# Nanobody variants against the repressor YvoA

The target is the HTH-type transcriptional repressor YvoA.

Target sequence: MILNLDFNSDKPIYIQIREEIIKSIAKGDLEINESLPSVRALADEIGINLHTVSKAYNLLKDEGYINIDRRKGAIVNNLPIKKEESNFNNIKEQIELLVAESYLKGIEKDEFIDLCENYFKMYEVKK

Starting nanobody, numbered sequentially along the chain: EVQLLESGGGEVQPGGSLRLSCAASGFTFSDYYMSWYRQAPGKQREWVSTITTSGVTYYAESVKGRFTISRDNAKNTLYLQMSSLRAEDTAVYYCARHEKKGGVVIVNRPAVWGQGTLVTVKP

All structures and binding outcomes here are predictions from a modeled interface, not measurements.

## Design 1: Y58→M and R109→P

The model says Y58→M with R109→P weakens the interface relative to the starting design. In the binder's CDR2, Y58 lies against target I2, K27 and D29 and hydrogen-bonds to S24 and D29. In CDR3, R109 hydrogen-bonds to the backbone of target E45 and I46. Neither replacement can donate those bonds, which may explain the loss, but the variant has no reliable pose and the two effects cannot be separated. The starting design remains the current lead.

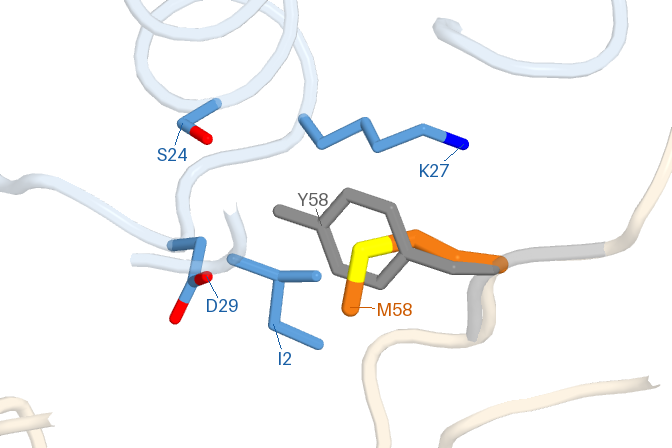
Y58→M laid onto the earlier pose, with the old side chain gray, the new one orange, and target I2, S24, K27 and D29 blue. Dashes in these pictures mark polar contacts in a single prediction; a bond that most other predictions lack is treated as absent in the text.

## Design 2: G103→Y and I106→W

For G103→Y with I106→W, the model expects binding to fall. In CDR3, G103 makes a backbone hydrogen bond with target M1, and I106 rests on target L3 and E45. The variant cannot be placed with confidence. Two large rings may crowd the loop where it pairs with the target's first strand, though either alone could be responsible. Neither is kept.

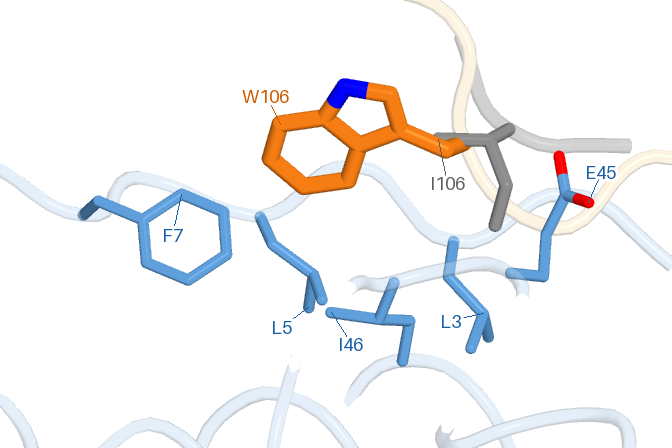
I106→W beside target L3, L5, F7, E45 and I46.

## Design 3: V56→H

Note on V56→H: predicted affinity weakens. V56, in CDR2, sits against target K27 and D29, and the histidine variant has no dependable pose. A compact nonpolar side chain plausibly fits along the hydrocarbon part of K27 better than a larger, polar ring. Valine stays.

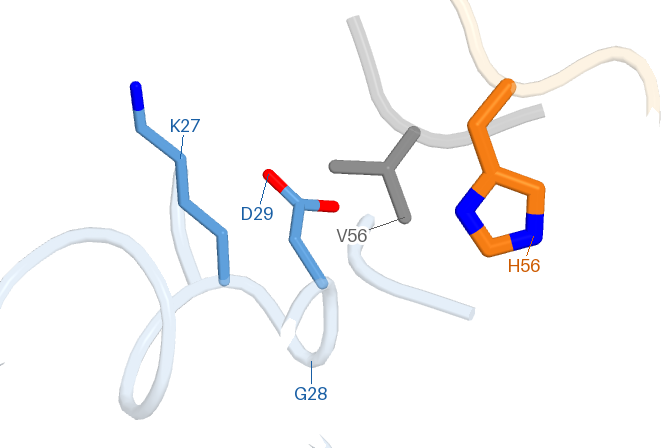
V56→H beside target K27, G28 and D29.

## Design 4: K100→S

K100→S is predicted to weaken binding. This CDR3 lysine only grazes target E45, and the variant's placement is uncertain, so the contacts explain little. Serine may give up a longer-range attraction to the glutamate or alter the loop's shape. The current lead is unchanged.

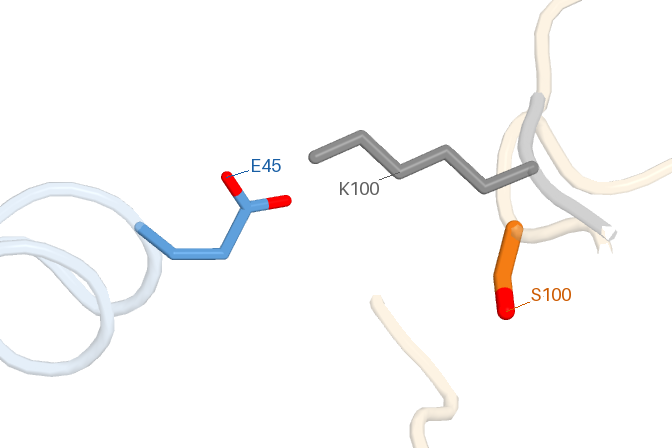
K100→S overlaid on the earlier pose, near target E45.

## Design 5: Y33→F and T53→R

Given Y33→F and T53→R, the binder is expected to bind the target worse. Y33, in CDR1, touches target I2 and hydrogen-bonds to D29, while T53, in CDR2, has no consistent partner. No trustworthy pose emerges for the variant. Phenylalanine keeps the ring but lacks the hydroxyl, making the D29 bond a reasonable suspect, although the added arginine could also matter. Both mutations are dropped.

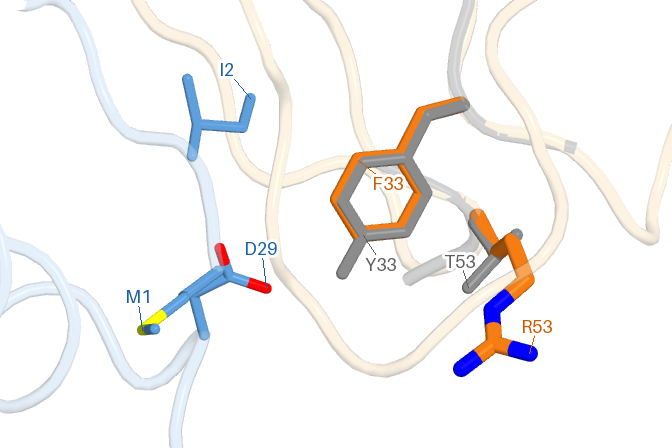
Y33→F and T53→R overlaid on the earlier pose, with target M1, I2 and D29.

## Design 6: Y33→Q

With Y33→Q, the binder holds the target less firmly in the model. The new contacts are unknown because the pose is uncertain. Glutamine can form hydrogen bonds, but it is shorter than tyrosine and has no ring, so it probably cannot both cover target I2 and reach D29. The current lead keeps Y33.

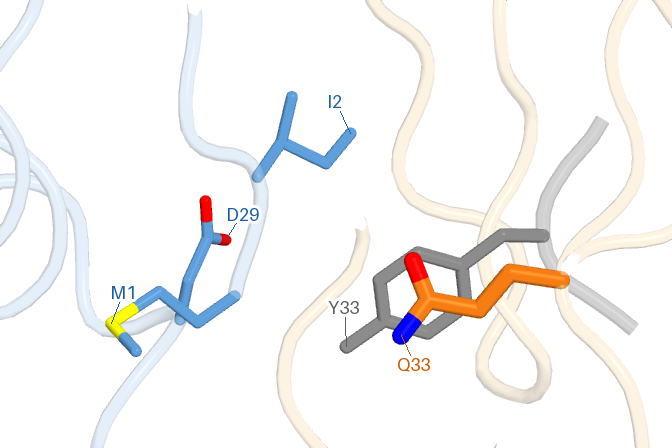
Y33→Q beside target M1, I2 and D29.

## Design 7: R109→Y

According to the model, R109→Y weakens the interface. Binder R109 leans on target I46 and bonds to the backbone of E45 and I46, both in a helix, whereas the variant finds no convincing pose. Arginine's flexible, positively charged side chain can donate to several backbone carbonyls at once, which tyrosine's single hydroxyl is unlikely to match. R109 stays.

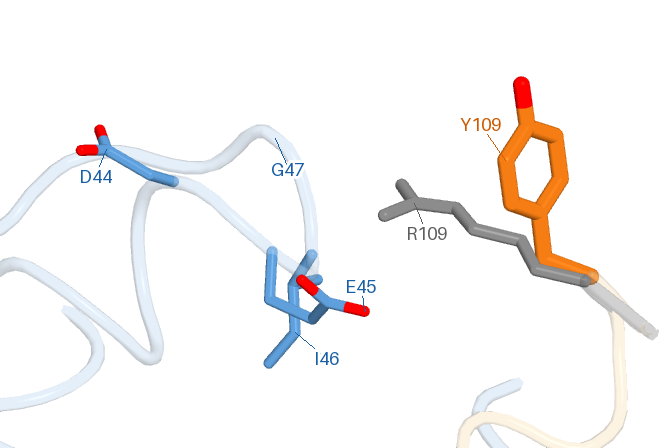
R109→Y overlaid on the earlier pose, with target D44, E45, I46 and G47.

## Design 8: S54→K

For S54→K, the model expects binding to rise sharply. Serine at this CDR2 position makes no lasting contact, while lysine forms a salt bridge with E31 in a target loop. The likely benefit is reach combined with charge: a long, positive side chain engages an acidic residue that serine leaves unused. This design becomes the current lead.

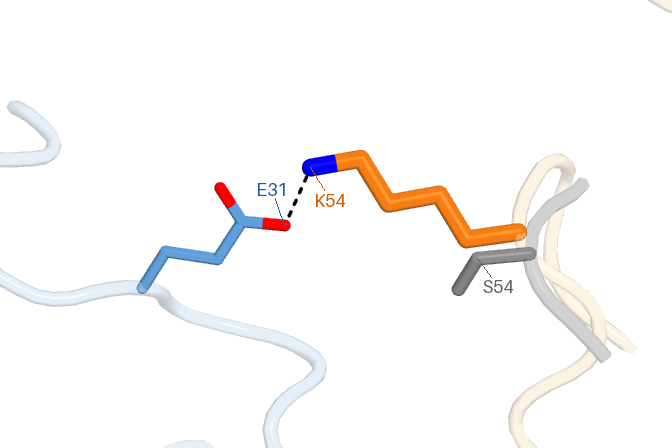
S54→K beside target E31.

## Design 9: Y33→K

Note on Y33→K: predicted affinity drops steeply. In the current lead, binder Y33 covers target I2 and hydrogen-bonds to both D29 and the M1 backbone. The lysine variant has no reliable pose. Although lysine could in principle pair with D29, opposite charge appears to be a poor substitute for a rigid ring tipped with a hydroxyl. The mutation is dropped.

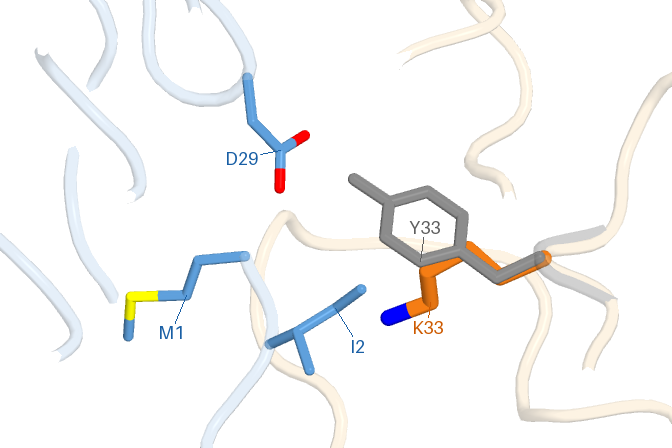
Y33→K overlaid on the earlier pose, with target M1, I2 and D29.

## Design 10: I106→R

I106→R greatly weakens predicted binding. Binder I106 only brushes target L3, E45 and I46 in the current lead, whereas arginine lies against I46 and hydrogen-bonds to its backbone. These added contacts do not explain the result. One possibility is that stripping water from a charged group beside nonpolar L3 and I46 costs more than the bond returns. The current lead stands.

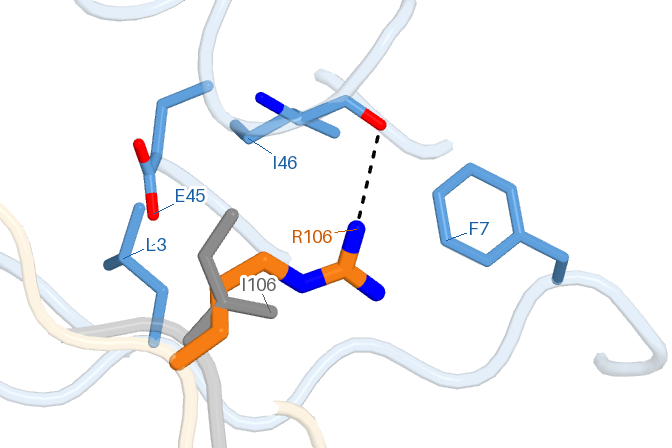
I106→R beside target L3, F7, E45 and I46.

## Design 11: Y58→D and R109→L

If the binder is given Y58→D and R109→L, it is expected to bind far worse. D58 forms a salt bridge with target K27, but it sits near the like-charged E20 and lacks tyrosine's packing and its bonds to S24 and D29. L109 merely skims target E45, losing arginine's backbone bond there. Elsewhere, binder T52 gains contact with target I2, and binder T57 loses its backbone bond to K27.

Repulsion and lost contacts probably outweigh the new salt bridge, though each mutation's share is unknown. Neither is kept.

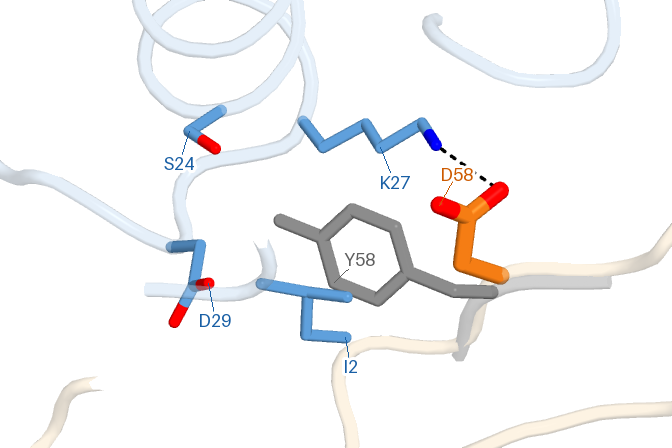
Y58→D beside target I2, S24, K27 and D29.

## Design 12: K54→H

With K54→H, the modeled binder grips the target less firmly. The salt bridge to target E31 disappears, and histidine finds no stable partner. Histidine is shorter and mostly uncharged at neutral pH, so this supports the idea that binder position 54 benefits from reach and positive charge. K54 stays.

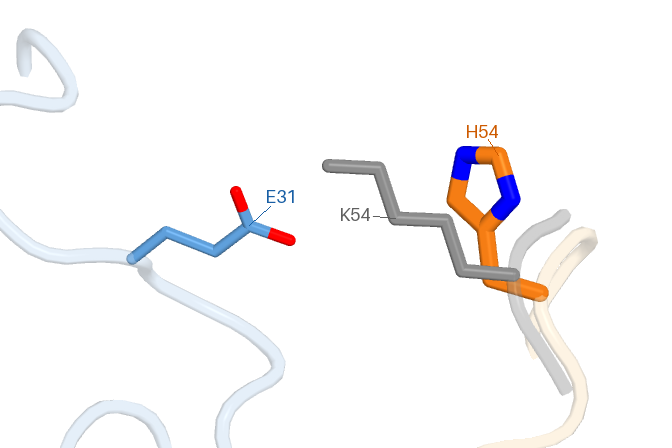
K54→H beside target E31.

## Design 13: I106→W and V107→Q

The model says I106→W with V107→Q severely weakens the interface. Binder I106 lightly touches target L3, E45 and I46, while V107 pairs backbone to backbone with L3 and rests against L3 and N4. The variant cannot be placed reliably. Tryptophan may be too bulky, and losing a strand-favoring valine may loosen the pairing, but neither mutation is tested alone. The current lead is unchanged.

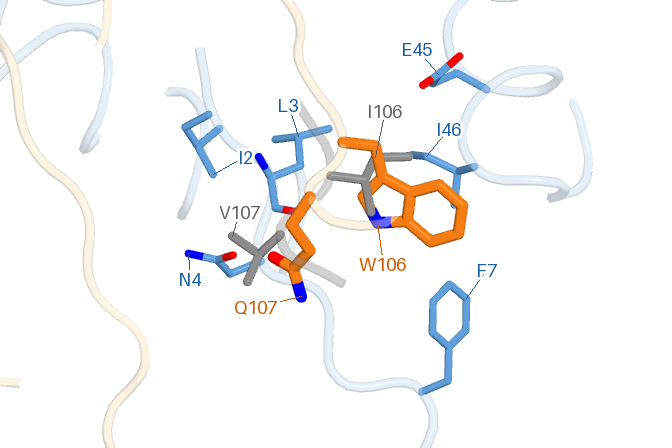
I106→W and V107→Q beside target I2, L3, N4, F7, E45 and I46.

## Design 14: Y58→W and I106→L

For Y58→W with I106→L, the model expects a large rise in binding. W58 gives up tyrosine's hydrogen bonds to target S24 and D29, but keeps contact with I2 and spreads over K23, S24 and K27 on a helix. L106 settles against target L3, E45 and I46, which isoleucine only brushed. Binder K54 also gains a salt bridge with target E34 and a bond to the D29 backbone, and binder V105 now touches target I2.

A closer nonpolar fit, together with these neighboring gains, plausibly outweighs the lost bonds. The credit belongs to the pair, since neither mutation is isolated. Both join K54 in the current lead.

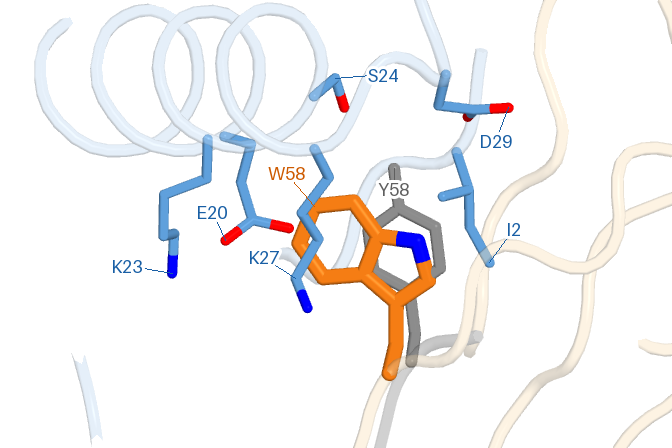
Y58→W beside target I2, E20, K23, S24, K27 and D29.

## Design 15: K54→S and K101→A

Note on K54→S with K101→A: computed affinity weakens. Serine loses the salt bridges to target E31 and E34 and the bond to the D29 backbone. In CDR3, K101 lies against target E45, which alanine hardly reaches. Designs 8 and 12 suggest that losing K54 contributes, but K101→A may add to the decline. Neither mutation is kept.

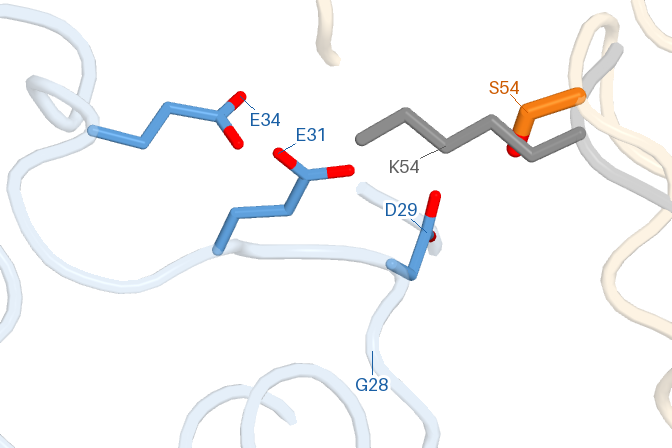
K54→S beside target G28, D29, E31 and E34.

## Overall lead: S54→K, Y58→W and I106→L

Design 14 ranks highest, with a confidently modeled interface and far better predicted binding than the starting design.

Final sequence: EVQLLESGGGEVQPGGSLRLSCAASGFTFSDYYMSWYRQAPGKQREWVSTITTKGVTWYAESVKGRFTISRDNAKNTLYLQMSSLRAEDTAVYYCARHEKKGGVVLVNRPAVWGQGTLVTVKP

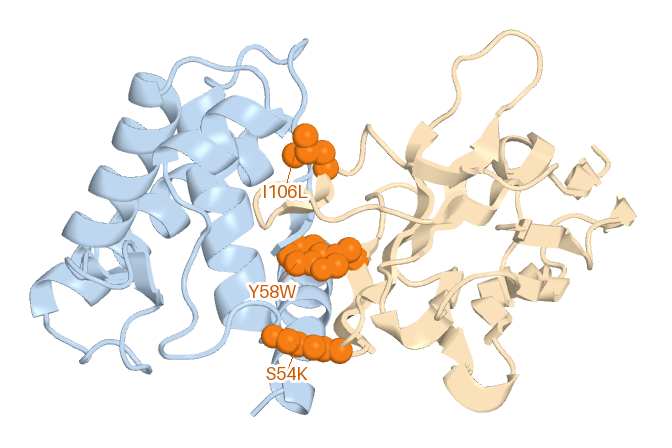
The final complex, with the target pale blue, the binder pale orange, and the side chains from S54→K, Y58→W and I106→L as orange spheres.

## What this target wants from a binder

The predictions favor a CDR3 that pairs with the target's M1–L3 strand through the backbones of binder V105 and V107. Between them, position 106 appears to suit a medium-sized aliphatic side chain, leucine in the best design, against target L3, E45 and I46. Arginine is favored at binder position 109, where it bonds to the E45 and I46 backbone.

In CDR1, the model prefers tyrosine at 33 to span target I2 and D29. In CDR2, it favors lysine at 54 for target E31 and E34, compact valine at 56, and a broad aromatic at 58 against target I2 and the helix bearing K23, S24 and K27.

The single mutations argue against glutamine or lysine at binder position 33, histidine at 54 or 56, serine at 100, arginine at 106 and tyrosine at 109. Aspartate at 58 and tryptophan at 106 also look unfavorable, though they appear only in paired mutations. A new hydrogen bond or salt bridge does not guarantee better predicted binding: added charge is favored facing the target's acidic loop, and disfavored beside its nonpolar L3 and I46.